Target, the REDY-like protein HapK from Algoriphagus: MKKVIITAKVEDSAKWEEGFRTHGELFKRQTCASPIHISIQEGNEVALIFEVENLDTYMKILETEGPAAMANDGVIRETVKIFVMDKEFHL

Starting nanobody (VHH): QVQLQESGGGLVQPGGSLRLSCAASGTILRTRLMGWYRQAPGKERELVASINPGGRTKYAESVEGRFTISRDNVKNTLYLQMNSLKPEDTAMYYCRDILTDSWGQGTQVTVSS

The two are predicted to dock like this:
Amino acid sequence: MKKVIITAKVEDSAKWEEGFRTHGELFKRQTCASPIHISIQEGNEVALIFEVENLDTYMKILETEGPAAMANDGVIRETVKIFVMDKEFHL
Amino acid sequence: QVQLQESGGGLVQPGGSLRLSCAASGTILRTRLMGWYRQAPGKERELVASINPGGRTKYAESVEGRFTISRDNVKNTLYLQMNSLKPEDTAMYYCRDILTDSWGQGTQVTVSS
């Protein structure tokens, strides 16, 4: 399982969340594990943290279907940052 | 504001090599799904190579084994190393942040004897 964080700015946080919550089947096809954790900040900034079973499948579907979903949700696509976790600190 | 600036194109003989560069500002390339596209005269733009935030690369079948996409995270620059160039590789080459509708201005690659 790969751990992924995504941050972005959105046009309207409430409308973003409404649209985001309709994409469950898309996220399942992208191999996202439940749950996807979200945080919505003042200033229309959002953050997600989740795990994927197959990062290549996630990215392939993101490339082809992601722009339409992001446009529907009012994501400012130029602001999207994708962090793939690749280092650990064990307590 | 994200800006992408391609460079390194030119005229080269068949079998030659070129290295394309894409300098980025206003974004961090390591966090983006990045690609090189090309458009030959009378043809649609096609994806040539891509690199994802995890470092996985993909290539069009027509260039696999000859082209290498890479990223310098310190210089925030994307590269396309093109070896064994063929006349069929003649095209305008574009650096793109794949999730956006924004393209660079392009750099011309011409492979001719």

The site on HapK includes a helical surface carrying D56, M59, L62, E63 and P67, a helical stretch at R77 and E78, and a strand from K81 to V84. All three of the nanobody's CDR loops reach it. Numbering is sequential along each chain and follows no antibody scheme.

Every structure here is predicted, and each verdict on binding is computed from those structures, with nothing measured. All substitutions are in the nanobody, and each trial modifies the reference, meaning the best design so far.

## Trial 1

What happens when CDR3 is trimmed by I98->V and T100->S?

Result: The variant is predicted to bind better and becomes the reference. V98 still rests against target E63. S100 keeps the contact with target E78 but gives up target R77, while framework V2 now meets target E78 too. Smaller side chains may let the loop settle more easily, though neither substitution is tested alone.

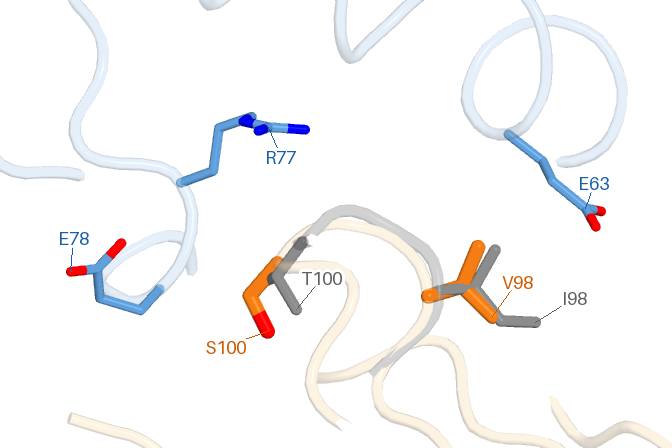
I98->V and T100->S, with old side chains gray, new ones orange, and target E63, R77 and E78 blue. The close-ups each come from a single predicted structure, whose polar contacts are dashed; only those that persist from model to model count as bonds in the text.

## Trial 2

How do L33->M in CDR1 and L99->A in CDR3 fare?

Result: They come out far behind in the prediction, with no reliable placement on HapK. In the reference, L33 touches target E63, and L99 lies against target L62 and P67. Alanine probably leaves that nonpolar patch uncovered, but the methionine may share the blame.

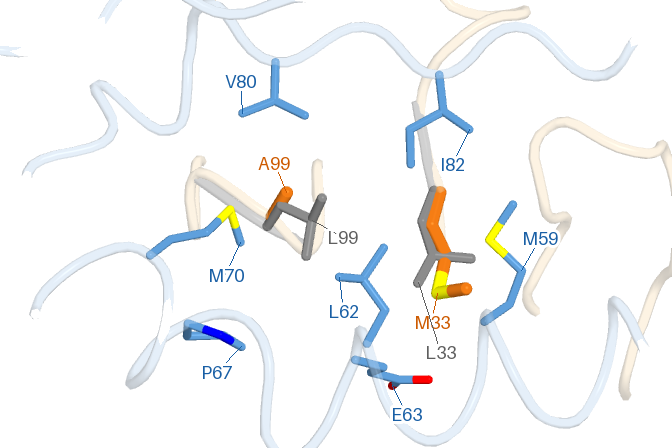
L99->A and L33->M among target M59, L62, E63 and P67.

## Trial 3

What follows from M34->L in CDR1 with L99->I?

Result: Predicted binding is about the same, and the reference stays. Neither residue at 34 makes a steady target contact. I99 keeps the backbone hydrogen bond to target R77 and the contact with target L62, trading packing on target P67 for R77 and V80. Binder L33 also reaches target L62. The exchange appears roughly even.

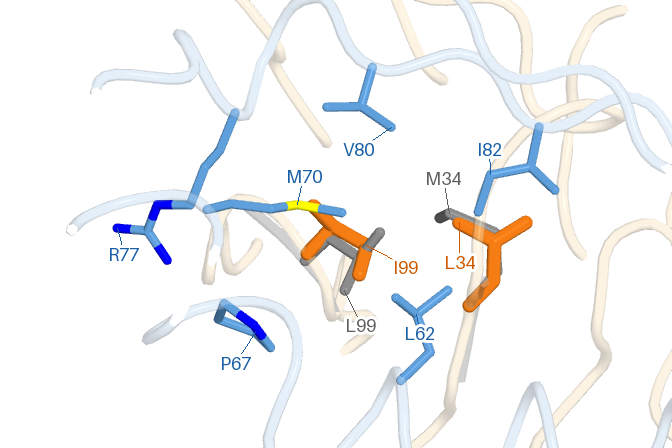
L99->I and M34->L, shown with target L62, P67, R77 and V80.

## Trial 4

What do I28->T and L33->N in CDR1, P53->M in CDR2 and V98->Y do together?

Result: The design is predicted to bind far worse, and its pose is uncertain. I28 only grazes target K81 in the reference, but L33 and V98 flank target E63, and P53 sits against target M59 and I82. A polar residue at 33 and bulkier ones at 53 and 98 could each upset this packing.

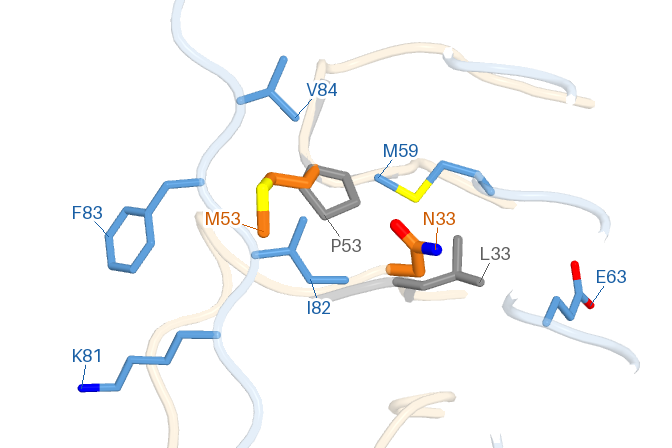
P53->M and L33->N laid onto the reference pose, near target M59, E63 and I82.

## Trial 5

Where do T31->I, K58->Q, V98->R and L99->I, spread over all three loops, leave the design?

Result: It lands far behind in the prediction, without a dependable pose. The reference's T31 lies along target K81 and F83 and forms a backbone-to-backbone hydrogen bond with target I82, whereas binder K58 merely brushes target K60. Trial 3 tolerates I99, so suspicion falls on the other substitutions. Arginine at 98 may be too large, despite the opposite charge on target E63.

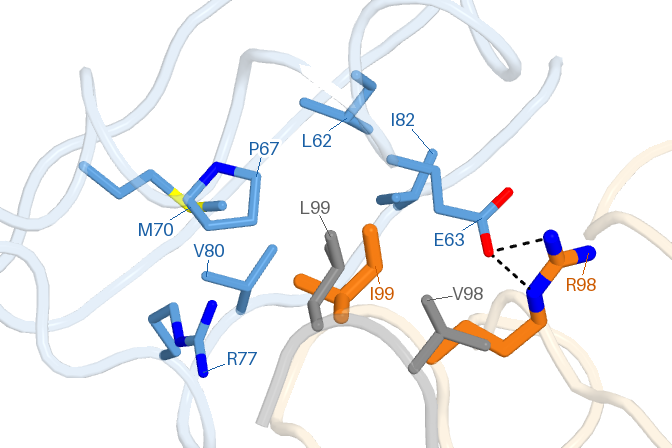
L99->I and V98->R beside target L62, E63, P67 and R77.

## Trial 6

What is the effect of I28->F, L33->I, G54->F and L99->I?

Result: This variant is predicted to bind worse. F28 finds no steady partner, but I33 adds target M59, L62 and I82, and I99 meets target P67, R77 and V80 while leaving L62. In CDR2, G54 hardly reaches the target, whereas F54 spreads across target V4, L55, Y58, M59 and V84. The wider contacts do not explain the setback, although fitting the ring may strain the loop.

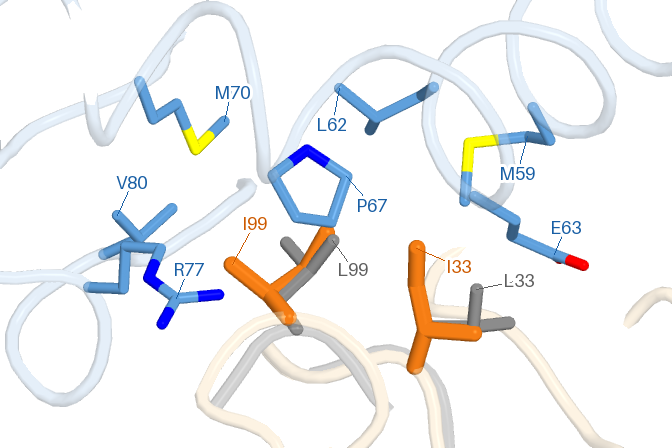
L99->I and L33->I with target M59, L62, E63 and V80.

## Trial 7

How does the design respond to R32->Y in CDR1 and P53->I?

Result: Predicted binding is far worse, and no clear pose emerges. The reference's R32 hydrogen-bonds to the backbone of target R77 and V80 and leans on target E78. Tyrosine is unlikely to reproduce both bonds, and isoleucine removes the rigid proline ring beside target M59 and I82. Either loss could matter.

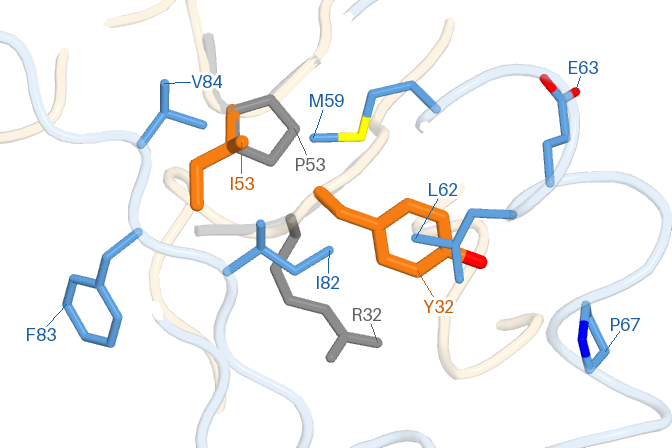
R32->Y and P53->I overlaid on the reference pose, with target M59, L62 and I82.

## Trial 8

What comes of pairing G54->K with S100->V?

Result: The pair comes out far behind in the prediction. K54 packs against target L55 and V84 and forms a salt bridge with target D86, while V100 adds target R77. Other gains include a salt bridge from binder D101 to target R77, though binder V2 loses target E78. These contacts leave the large drop unexplained.

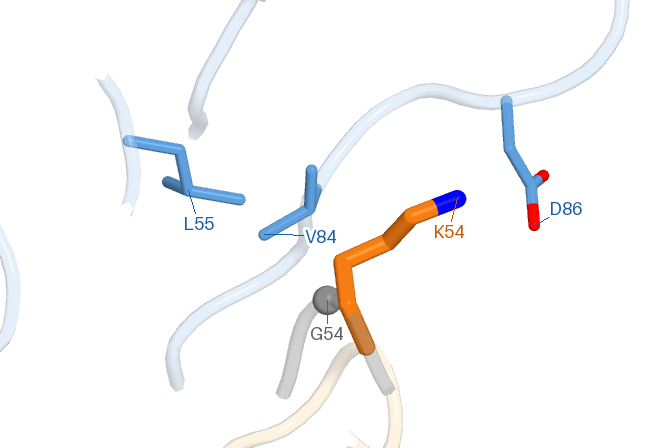
G54->K next to target L55, V84 and D86.

## Trial 9

How do R30->Y, R32->K, R56->I and L99->M compare with the reference?

Result: The variant is predicted to bind far worse and cannot be placed with confidence. It discards the charges behind two salt bridges, from CDR1's R30 to target D86 and from CDR2's R56 to target D56. Lysine at 32 stays positive but lacks arginine's forked hydrogen-bonding group, and methionine at 99 is more flexible than leucine. No single cause can be separated out.

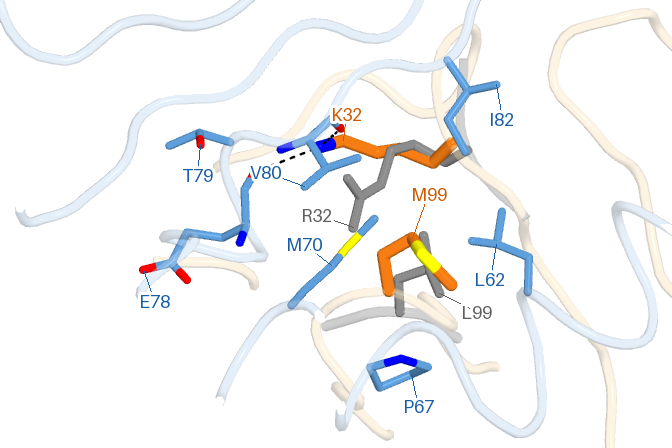
L99->M and R32->K amid target L62, P67, E78 and V80.

## Trial 10

What about I28->M, T31->I, P53->N and V98->P?

Result: The prediction puts this set far behind and leaves its pose unresolved. Asparagine brings a polar group to the position facing nonpolar target M59 and I82, and proline at 98 may distort CDR3 near target E63. T31->I, beside the target strand, recurs from trial 5, again with too many companions to judge.

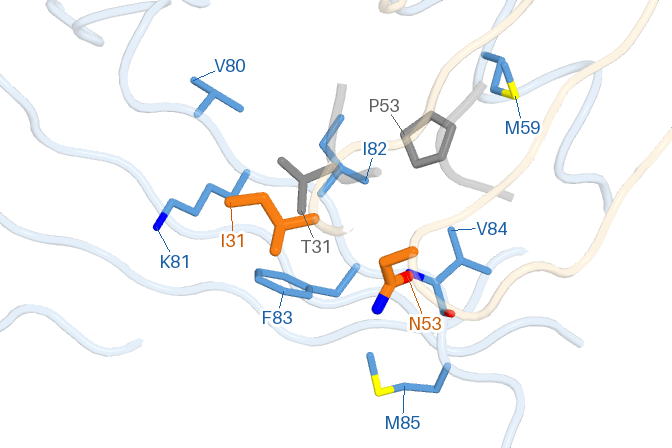
T31->I and P53->N alongside target M59, K81, I82 and F83.

## Trial 11

What changes with I28->L, R32->W, R56->S and S100->T?

Result: Modelled binding is far worse, with no trustworthy pose. T100 simply restores a starting residue, and position 28 is peripheral. The likelier causes are the lost arginines, since tryptophan is a poor mimic of R32's bonding to the target backbone and serine cannot form a salt bridge with target D56.

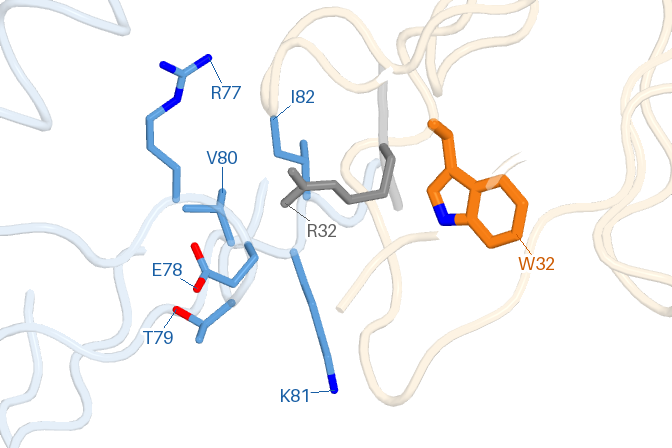
R32->W near target R77, E78 and V80.

## Trial 12

How does the combination T31->D, P53->T, G54->M and L99->Y perform?

Result: It falls far behind in the prediction, and its position on HapK is uncertain. Aspartate puts a charge where T31 meets target K81 and F83, CDR2 loses its proline and glycine, and tyrosine may crowd target L62 and P67. Any of these could contribute.

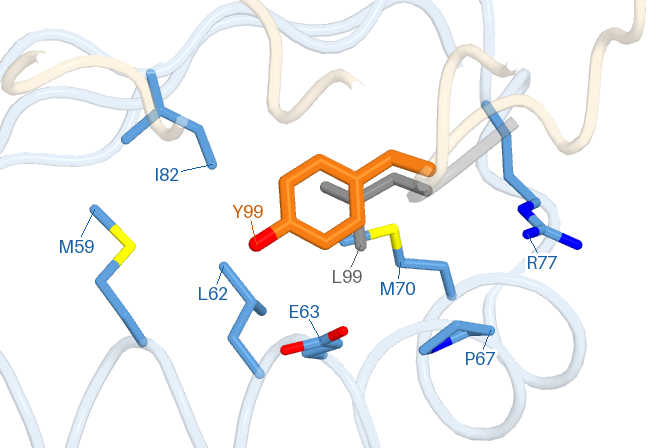
L99->Y with target L62, P67, M70 and R77.

## Trial 13

What happens when T31->L accompanies L99->I?

Result: The prediction is roughly a tie, so the reference is kept. L31 preserves the packing against target K81 and F83 and the hydrogen bond with target I82, which uses only backbone atoms and so needs no threonine hydroxyl. I99 shifts its contacts as in trial 3.

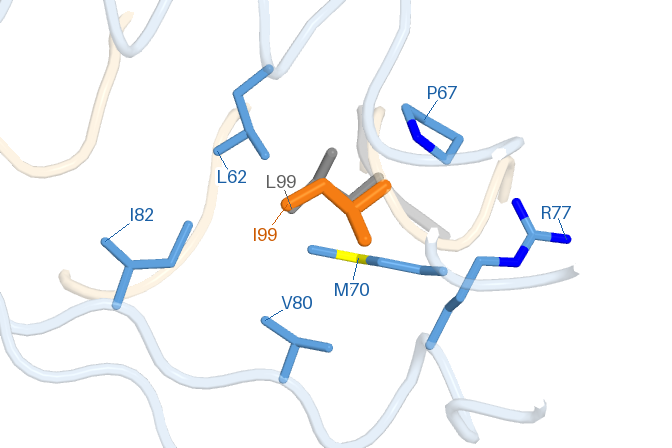
L99->I among target L62, P67, R77 and V80.

## Trial 14

Where do R30->S, G54->A, R56->K and L99->I lead?

Result: The design comes out ahead in the prediction, and all four substitutions enter the reference. S30 gives up the salt bridge with target D86, while K56 preserves the one with target D56. A54 turns a glancing contact with target V84 into packing. I99 again meets target L62, R77 and V80, and binder S100 gains target R77. Alanine's methyl may suit a spot where larger groups do not, but the credit cannot be divided.

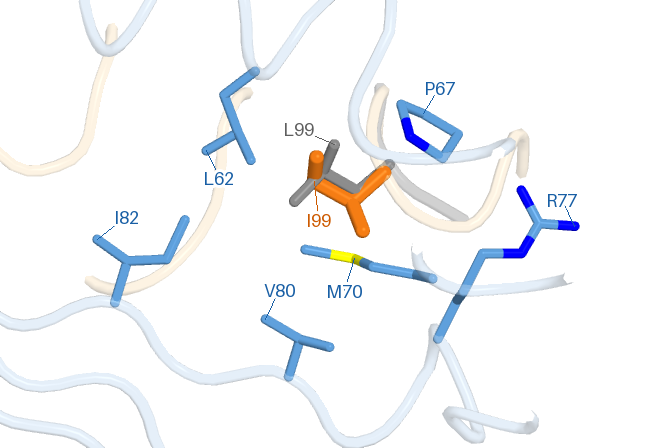
L99->I beside target L62, M70, R77 and V80.

## Trial 15

What does P53->L do on its own?

Result: The nanobody is predicted to bind far worse. Leucine still touches target M59 and I82, but neighbouring binder A54 loses target V84. Proline's compact, rigid ring probably shapes CDR2, which would fit the poor predictions for variants with methionine, isoleucine, asparagine or threonine here.

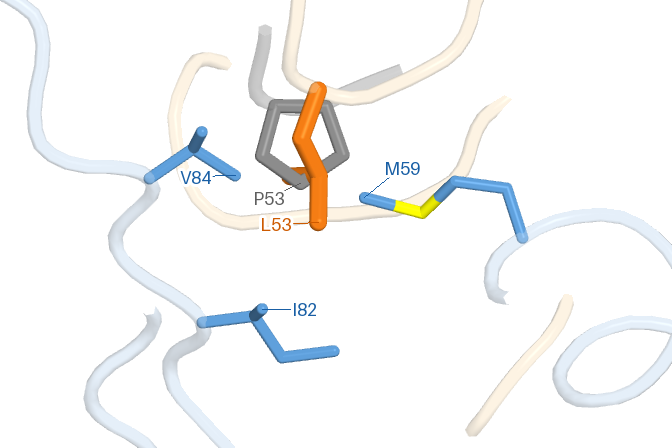
P53->L facing target M59, I82 and V84.

## Trial 16

How do two tryptophans, T31->W and A54->W, fare?

Result: They come out far behind in the prediction, with no settled pose. Both replace small residues that lie against the target strand, T31 at target K81 and F83 and A54 at target V84. One or both rings may prevent that close approach.

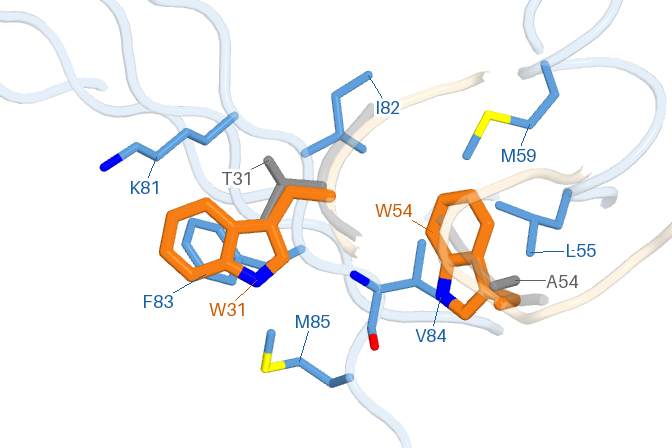
T31->W and A54->W laid onto the reference pose, with target L55, K81, F83 and V84.

## Trial 17

What does L33->I do on its own?

Result: It is predicted to bind better and becomes the reference. L33 touches target L62 and E63, and I33 extends this to target M59 and I82. Binder K58 gains a salt bridge with target E63, and I99 adds target P67. Binder K56 stops packing against target D56 but keeps its salt bridge. Branching nearer the backbone seems to fit the nonpolar surface between helix and strand. The same substitution appears in trial 6, where its companions presumably outweigh it.

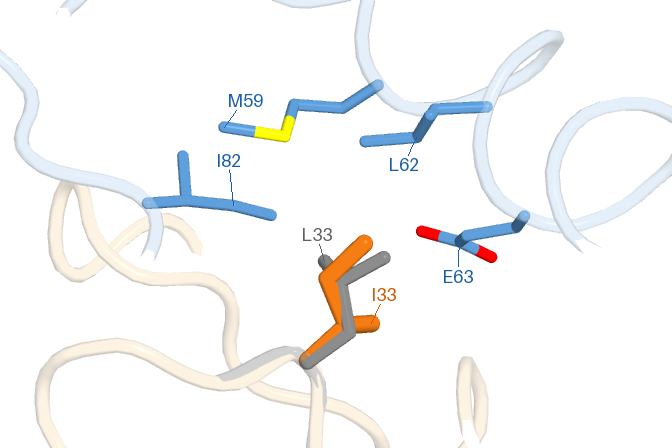
L33->I with target M59, L62, E63 and I82.

## What HapK wants from a binder

The design from trial 17 is the best overall. It carries R30->S, L33->I, G54->A, R56->K, I98->V, L99->I and T100->S, has a confidently modelled interface, and is predicted to bind far better than the start.

Final sequence: QVQLQESGGGLVQPGGSLRLSCAASGTILSTRIMGWYRQAPGKERELVASINPAGKTKYAESVEGRFTISRDNVKNTLYLQMNSLKPEDTAMYYCRDVISDSWGQGTQVTVSS

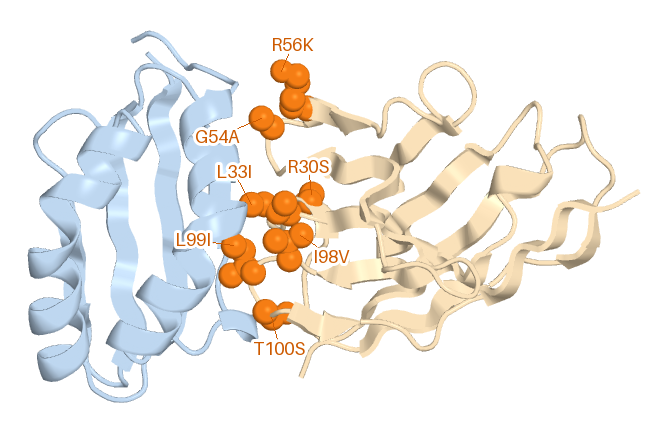
The whole final complex, with HapK pale blue, the nanobody pale orange and side chains that differ from the start as orange spheres.

The predictions favor a core of compact nonpolar side chains. Binder I33 and P53 cover target M59 and I82, and these two choices are supported by single substitutions. Binder I99 covers target L62, P67, M70 and V80, with leucine apparently comparable there.

Around this core, the favored design hydrogen-bonds to the target backbone through the main chain at binder position 31 and through arginine at 32. Binder lysines at 56 and 58 pair with target D56 and E63, whereas the salt bridge to target D86 appears dispensable. Small residues at binder positions 54, 98 and 100 complete the fit.

The predictions argue against replacing binder P53. Less directly, since those substitutions come in groups, they disfavor losing R32, putting bulky residues at 54 or 98, and using alanine or tyrosine at 99. Extra contacts alone do not ensure better predicted binding.